Scientist: The target is histone-like protein p6 from Picovirinae, possibly just one domain of it: MRKMMQREVTYTTAQLARMKMEDGQVTAEVLEPVTLIGNLSVEQAQREINKRPEFKENPAQVVGVEPNTQLYELPLDVFLEHATVKERPAAKEEVAEVQA

The starting nanobody is: QVQLVESGGGLVQAGGSLRLSCAASRRTGNILETAWFRQAPGKEREFVAKIIGFNGSTTYGDSVKGRFTISRDNAEYLVYLQMDSLKPEDTAVYYCAAQIVSLRGGRLTFNDYWGQGTQVTVSS

Structure prediction before any mutation:
Amino acid sequence: MRKMMQREVTYTTAQLARMKMEDGQVTAEVLEPVTLIGNLSVEQAQREINKRPEFKENPAQVVGVEPNTQLYELPLDVFLEHATVKERPAAKEEVAEVQA
Amino acid sequence: QVQLVESGGGLVQAGGSLRLSCAASRRTGNILETAWFRQAPGKEREFVAKIIGFNGSTTYGDSVKGRFTISRDNAEYLVYLQMDSLKPEDTAVYYCAAQIVSLRGGRLTFNDYWGQGTQVTVSS
């Protein structure tokens, strides 16, 4: 029987609108949402949206975020084939001291 | 729910300067605009300055033009009011206000939030 591993992945749906100033008034158009990886705040999502090529010349504003978490399962041998080994992070006290 | 917190108020001599800050403690939408208002005892609340979030456009009340500057940081987390050449007439409680746009149930909603205010006192 093939061994399995499980992983939770959090996604954030970024709700988008485009706002413009026309004749002293703000106009707004609701856009299609974008799914981002991670549990992002509005500010974090806005930074990710700003990096997208389709929004560089015609910026969109993040007007809401909705996180959700999905549990994924894949065969362990598949995971090991594609994974890389990383050193474990230092103890939290050491990491916090260095970052301060 | 968004809470706005003002800071930087205090006592200053006429001709001096102060810088007020406005911070949002939680955000669930996009800040459309941030504004400063002030109210002296016995007077109506007066518009001071505003900045539009998506384009950075600024507007000032006539009584403060050329002396006050509204700005925001690179990350748009804080809005500042730089007050120069202060006069005793500038003595007031200064309030930060923000209009926030969010998408709820497929519709854009606009909500206004106010801080509790910070006292600025300009002595002769």
């Amino acid at each position: 029987m093939r061994k399995m591993m499980q992983r939770e992945v959090t996604y954030t749906t970024a709700q988008l609108a485009r706002m413009k100033m026309e004749d002293g008034q703000v106009t707004a158009e609701v856009l299609e949402p974008v799914t981002l990886i991670g549990n992002l705040s509005v500010e974090q999502a806005q930074r990710e949206i700003n990096k997208r090529p389709e929004f560089k010349e015609n910026p969109a504003q993040v007007v809401g975020v909705e996180p959700n978490t999905q549990l994924y399962e894949l065969p362990l041998d598949v995971f090991l084939e594609h994974a890389t080994v990383k050193e474990r992070p230092a103890a939290k006290e050491e990491v916090a001291e260095v970052q301060a | 729910q968004v809470q706005l917190v003002e800071s930087g108020g205090g006592l200053v001599q006429a001709g001096g300067s102060l810088r007020l800050s406005c911070a949002a403690s939680r955000r669930t939408g996009n800040i459309l605009e941030t504004a400063w208002f002030r109210q002296a005892p016995g007077k109506e609340r007066e518009f001071v300055a505003k900045i539009i979030g998506f384009n950075g456009s600024t507007t000032y009340g006539d009584s403060v033009k050329g002396r006050f500057t509204i700005s925001r940081d690179n990350a748009e987390y804080l809005v500042y009011l730089q007050m120069d050449s202060l006069k005793p007439e500038d003595t007031a409680v200064y309030y930060c206000a923000a209009q926030i746009v969010s998408l709820r149930g497929g519709r854009l909603t606009f909500n206004d939030y106010w801080g509790q205010g910070t006292q600025v006192t300009v002595s002769s």

How does it sit?

Colleague: Structures and binding outcomes here are all computed, and none has been measured. Numbering runs sequentially along each chain. The binder's Leu32, Phe54, Val101, Leu103 and Leu108 cover target strands bearing Met19, Val26, Val30 and Val63. Its Asn30 and Leu103 hydrogen-bond to the backbone of target Val62 and Val63, respectively. On a target helix, binder Arg27 forms a salt bridge with Glu43, and framework Tyr77 hydrogen-bonds to Arg47. This design is our first reference.

Scientist: What does p.Val101Trp do in CDR3?

Colleague: It is predicted to weaken binding greatly. Valine rests against target Met19 and Val63, whereas the tryptophan variant cannot be placed reliably. The indole is probably too bulky.

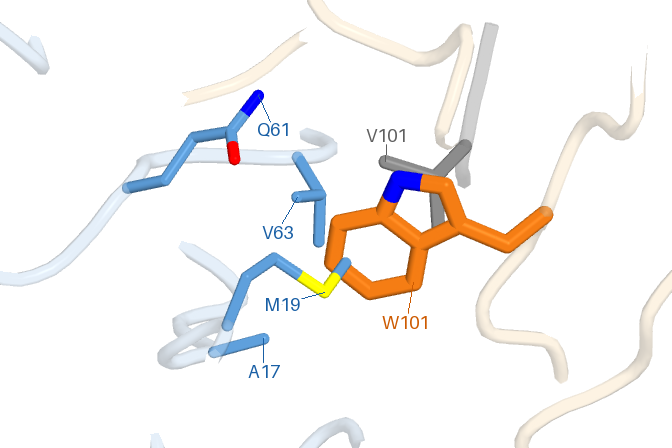
Binder p.Val101Trp near target Ala17, Met19, Gln61 and Val63, with the old side chain gray, the new one orange and target residues blue. The close-ups each come from a single predicted structure, whose polar contacts are dashed; only those that persist from model to model count as bonds in the text.

Scientist: And p.Val101Gly?

Colleague: A large predicted loss too, with no dependable pose. Glycine has nothing to offer target Met19 and Val63, so the site seems to need a compact hydrophobic side chain.

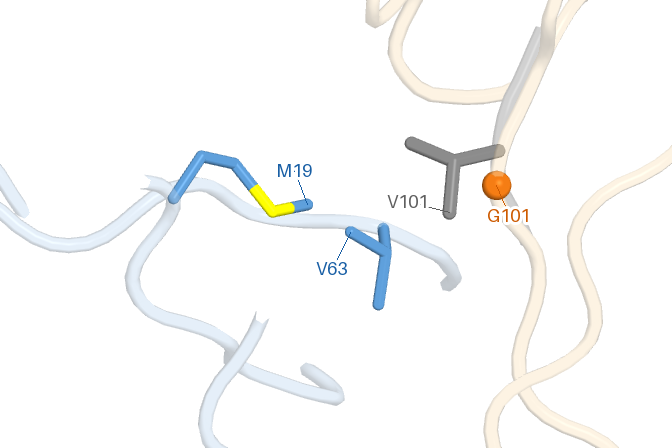
Binder p.Val101Gly beside target Met19 and Val63.

Scientist: How about p.Leu103Pro with p.Leu108Gln, both in CDR3?

Colleague: The pair badly underperforms in silico, and its placement is uncertain. Both leucines touch target Val30. Proline lacks the amide hydrogen that backbone pairing with target Val63 may need, and glutamine brings polarity to a greasy surface. Either could be responsible.

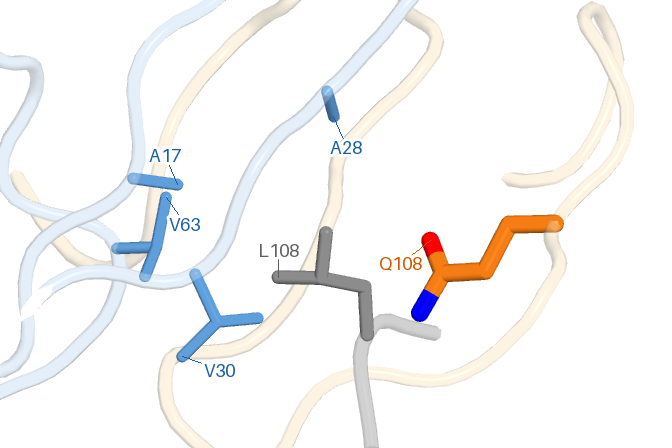
Binder p.Leu108Gln, overlaid on the earlier pose, near target Ala17, Ala28, Val30 and Val63.

Scientist: What about p.Asn30Leu in CDR1 with p.Leu108Thr?

Colleague: The modelled interaction gets much weaker, and no trustworthy pose emerges. Leucine may fit poorly where asparagine meets target Gln61, Val62 and Val63, or the shorter threonine may fall short of target Val30.

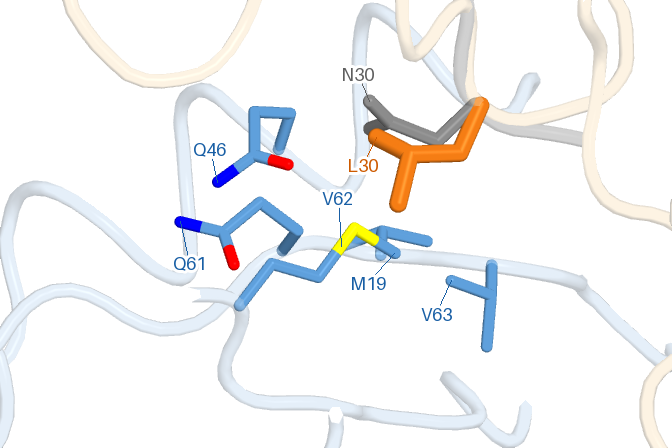
Binder p.Asn30Leu, overlaid on the earlier pose, near target Met19, Gln46, Gln61, Val62 and Val63.

Scientist: And p.Phe54Leu in CDR2 with p.Ser102Tyr in CDR3?

Colleague: Together they are predicted to destabilize the complex severely, leaving its geometry unresolved. Phenylalanine spans target Met19, Lys20, Val26 and Gln61, which leucine may cover less well. Serine only grazes target Val63, and tyrosine might crowd that spot.

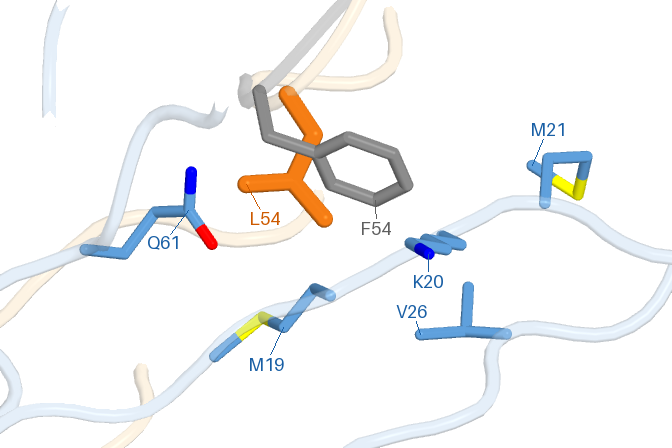
Binder p.Phe54Leu, overlaid on the earlier pose, near target Met19, Lys20, Met21, Val26 and Gln61.

Scientist: What comes of p.Thr28Asn in CDR1 with p.Leu103Tyr?

Colleague: A predicted gain, making this the reference. Threonine only skims the target, while asparagine hydrogen-bonds to the backbone of its Val65. Tyrosine keeps leucine's contacts with target Gln15 and Val30 and the backbone bond to Val63, and now also leans on Val63. Binder Leu108 additionally reaches target Ala17 and Val63. Either change could be helping.

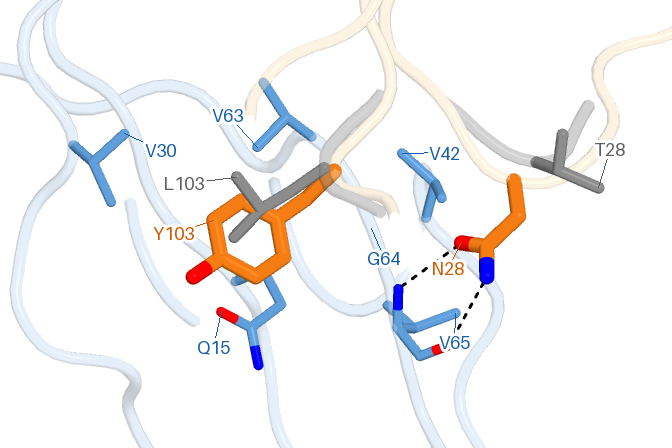
Binder p.Leu103Tyr and p.Thr28Asn with target Gln15, Val30, Val42, Val63, Gly64 and Val65.

Scientist: How does p.Gly29Val in CDR1 fare with p.Ile52Ser in CDR2?

Colleague: Far below the reference in silico, without a reliable pose. Glycine lies lightly against target Val42 and Val63, where valine might clash or strain the loop. Serine probably gives up isoleucine's hydrophobic contact with target Met21. Their effects can't be separated.

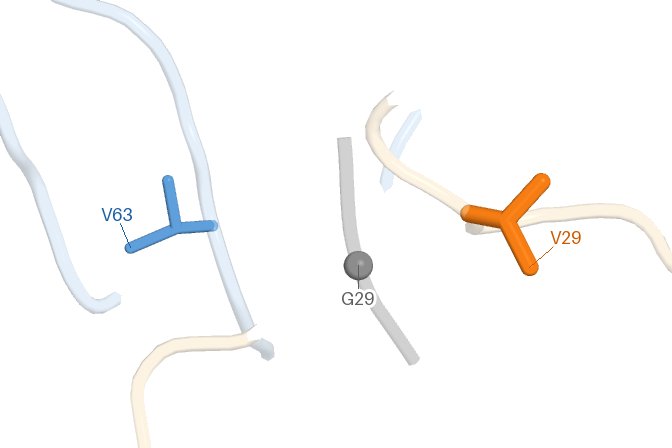
Binder p.Gly29Val, overlaid on the earlier pose, beside target Val63.

Scientist: And p.Leu108Met alone?

Colleague: It is predicted to weaken binding. Leucine nestles among target Ala17, Ala28, Val30 and Val63, but methionine keeps only Ala28. Binder Asn28 also loses its hydrogen bond, and binder Val101 its contact with target Val63. Leucine's branched shape seems to matter beyond being hydrophobic.

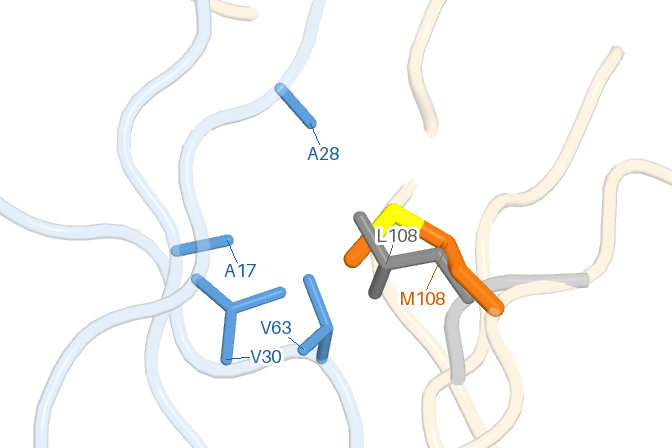
Binder p.Leu108Met near target Ala17, Ala28, Val30 and Val63.

Scientist: What happens with p.Arg27Leu and p.Asn30Ala in CDR1?

Colleague: The modelled interaction gets much stronger, and this becomes the reference. By this point arginine merely brushes target Val42. Leucine settles against Val42 and Glu43, and the backbones of binder Arg26 and Leu27 both hydrogen-bond to that glutamate. Alanine keeps asparagine's contact with target Gln61, drops Val63 and pairs backbone to backbone with Val62. A closer-seated loop may outweigh what goes missing: binder Asn28's hydrogen bond, Phe54's contact with target Gln61, and Val101's with target Val63.

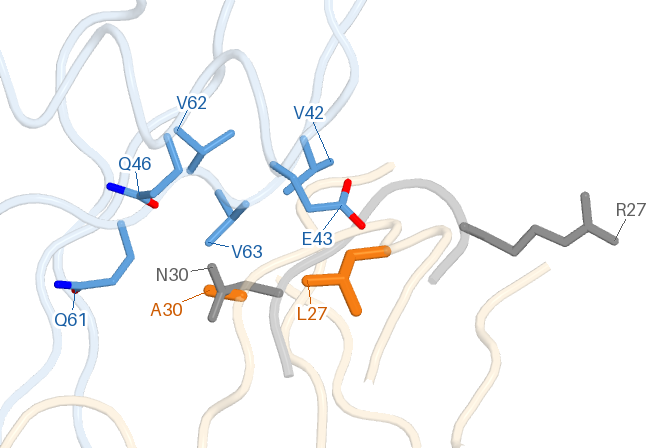
Binder p.Asn30Ala and p.Arg27Leu with target Val42, Glu43, Gln46, Gln61, Val62 and Val63.

Scientist: What about p.Asn28Met with p.Tyr103Gly?

Colleague: That variant underperforms in silico. Methionine, like asparagine, hardly engages the target. Glycine retains the backbone bond to target Val63 but loses the side-chain contacts with Gln15, Val30 and Val63. Binder Leu108 also leaves Val63, though binder Ile52 gains target Val26. The missing ring is the likelier cause, but it isn't isolated.

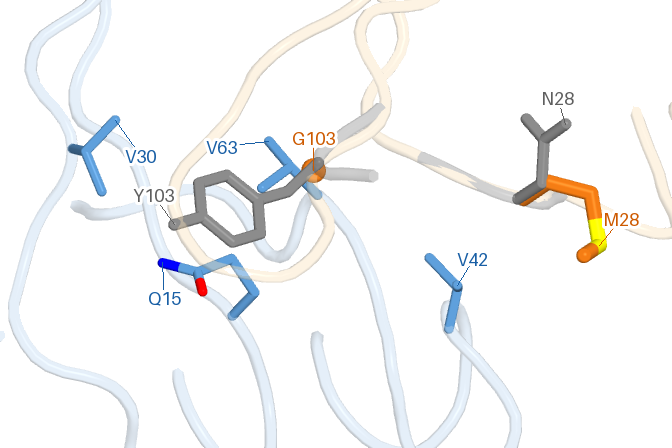
Binder p.Tyr103Gly and p.Asn28Met near target Gln15, Val30, Val42 and Val63.

Scientist: And p.Phe110Trp in CDR3?

Colleague: Predicted binding is about the same. Neither ring makes lasting contact with the target here, so the reference keeps phenylalanine.

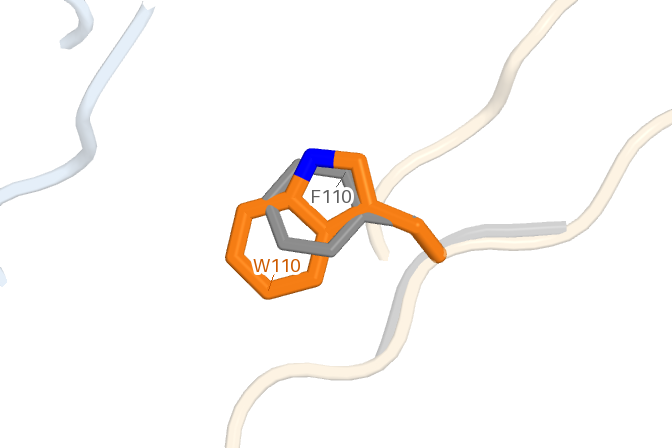
Binder p.Phe110Trp, with no target residue close enough to draw.

Scientist: What do the reversions p.Leu27Arg and p.Tyr103Leu do together?

Colleague: They bring a large predicted loss. Arginine forms a salt bridge with target Glu43, but the Val42 contact goes, as do the backbone bonds from binder residues 26 and 27. Leucine at 103 holds target Gln15 and Val63 but lets go of Val30. The charge pair apparently can't make up for all that.

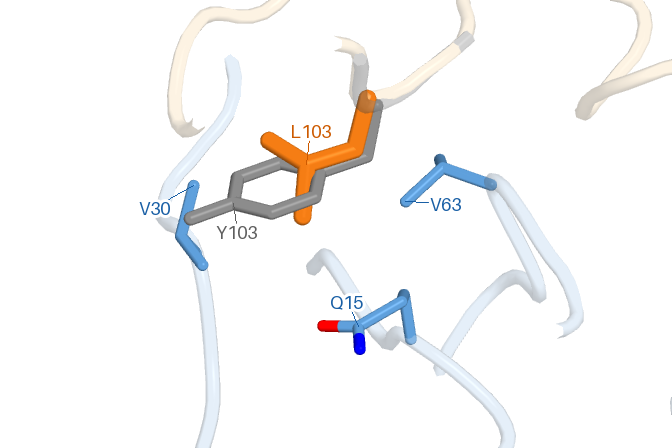
Binder p.Tyr103Leu beside target Gln15, Val30 and Val63.

Scientist: How about p.Leu27Phe?

Colleague: It is predicted to destabilize the complex. The ring only grazes target Val42, and the backbone bonds to target Glu43 and Val62 disappear. Binder Asn28 gains contact with target Gly64 and a bond to Val65, and binder Ala30 touches target Val63. That suggests the larger side chain shifts CDR1 into a less favorable position.

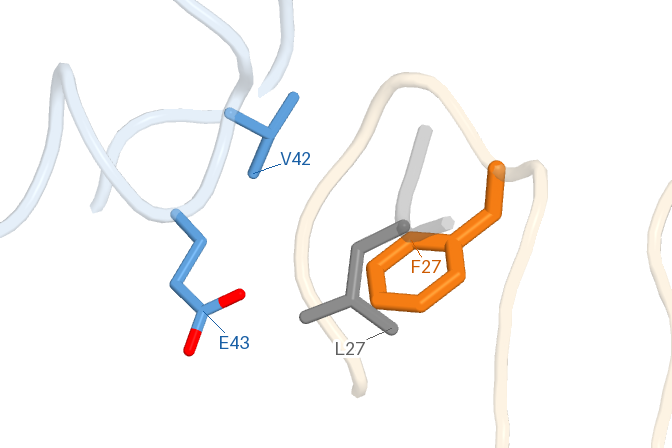
Binder p.Leu27Phe near target Val42 and Glu43.

Scientist: And p.Ser102Thr?

Colleague: It comes out level in silico and isn't kept. Both small side chains just brush target Val63, so the extra methyl seems to add little.

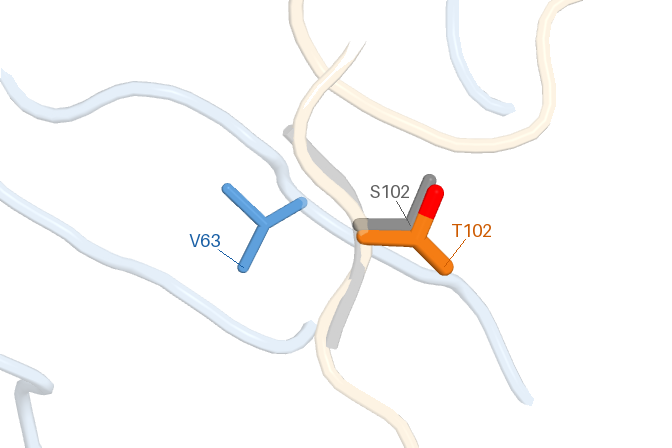
Binder p.Ser102Thr beside target Val63.

Scientist: What if p.Ser102Thr comes with p.Tyr103Leu?

Colleague: The modelled interaction is essentially unchanged, and the reference stays. Threonine remains peripheral. Leucine matches tyrosine's contacts with target Gln15, Val30 and Val63, including the backbone bond, though binder Leu108 loses Val63. Since threonine alone is neutral, position 103 appears not to require an aromatic ring.

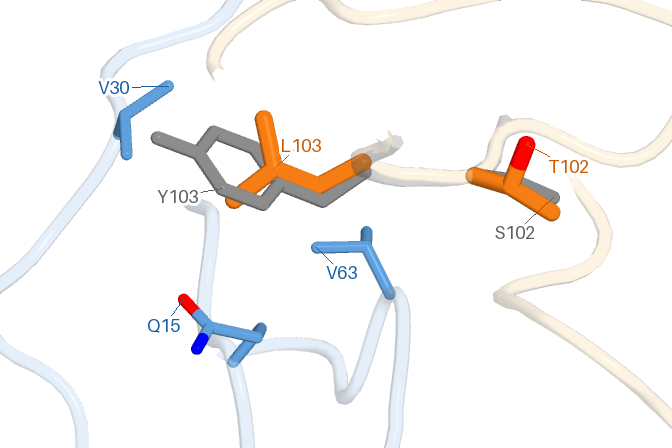
Binder p.Tyr103Leu and p.Ser102Thr with target Gln15, Val30 and Val63.

Scientist: What does p.Leu32Ala do in CDR1?

Colleague: It is predicted to strengthen binding and becomes the reference. Leucine touches target Val26, while alanine reaches both Val26 and Met19. Binder Ile52, Val101 and Phe110 gain contacts with target Val26, Val63 and Thr27, respectively. Removing bulk plausibly lets the surrounding loops settle closer.

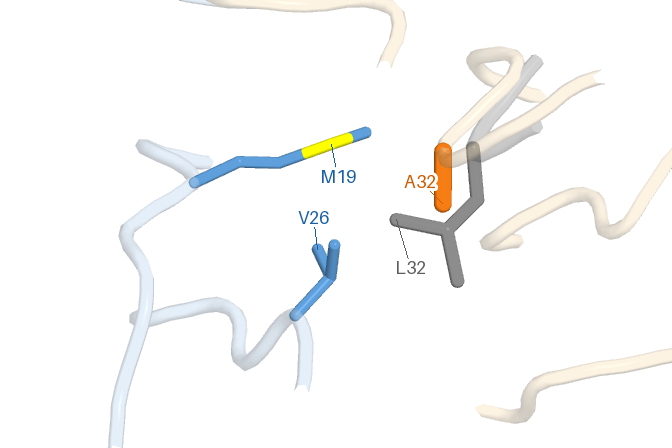
Binder p.Leu32Ala beside target Met19 and Val26.

Scientist: And p.Leu27Arg by itself?

Colleague: A predicted loss. The salt bridge to target Glu43 again replaces the Val42 contact and the backbone bonds from binder residues 26 and 27, while binder Ile52 picks up target Met21. With the change isolated, leucine looks the better fit for this helix.

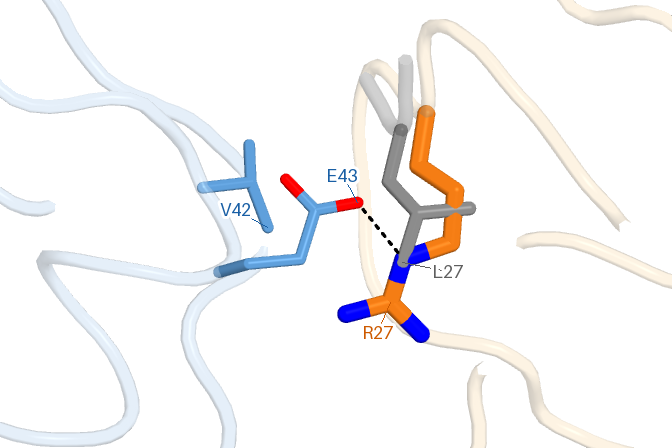
Binder p.Leu27Arg near target Val42 and Glu43.

Scientist: Which design comes out best overall?

Colleague: The one carrying p.Arg27Leu, p.Thr28Asn, p.Asn30Ala, p.Leu32Ala and p.Leu103Tyr. It far outperforms the start in silico, and its interface is confidently modelled.

Its sequence is: QVQLVESGGGLVQAGGSLRLSCAASRLNGAIAETAWFRQAPGKEREFVAKIIGFNGSTTYGDSVKGRFTISRDNAEYLVYLQMDSLKPEDTAVYYCAAQIVSYRGGRLTFNDYWGQGTQVTVSS

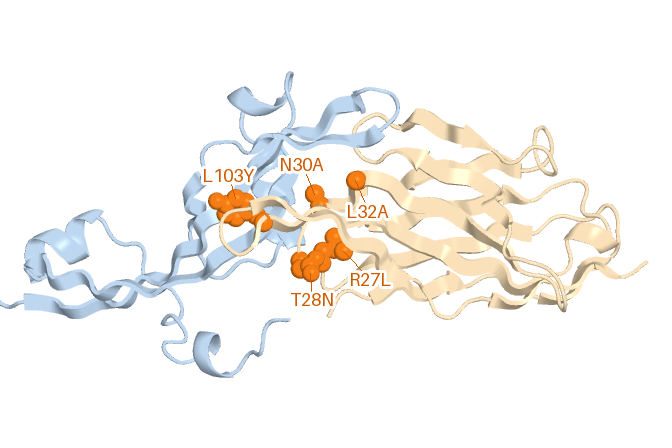
The final complex, with the target pale blue, the binder pale orange and side chains that differ from the start as orange spheres.

Scientist: So what does this target want from a binder?

Colleague: The predictions favor well-sized hydrophobic side chains alongside backbone hydrogen bonds to target Glu43, Val62 and Val63. In CDR1, that means Leu27 against target Val42 and Glu43, and a small Ala32 over target Met19 and Val26. Ala30 suits the pairing with target Val62, though it never appears as a lone change.

In CDR2, the best design retains Ile52 and Phe54 around target Val26. CDR3 favors compact Val101 against target Met19 and Val63, tyrosine or leucine at 103 over target Gln15 and Val30, and branched Leu108 among target Ala17, Ala28, Val30 and Val63.

The predictions argue against arginine or phenylalanine at binder position 27, tryptophan or glycine at 101, and methionine at 108. Proline or glycine at 103, polar residues at 52 or 108, valine at 29, leucine at 30 or 54, and tyrosine at 102 are also suspect, but only from paired changes.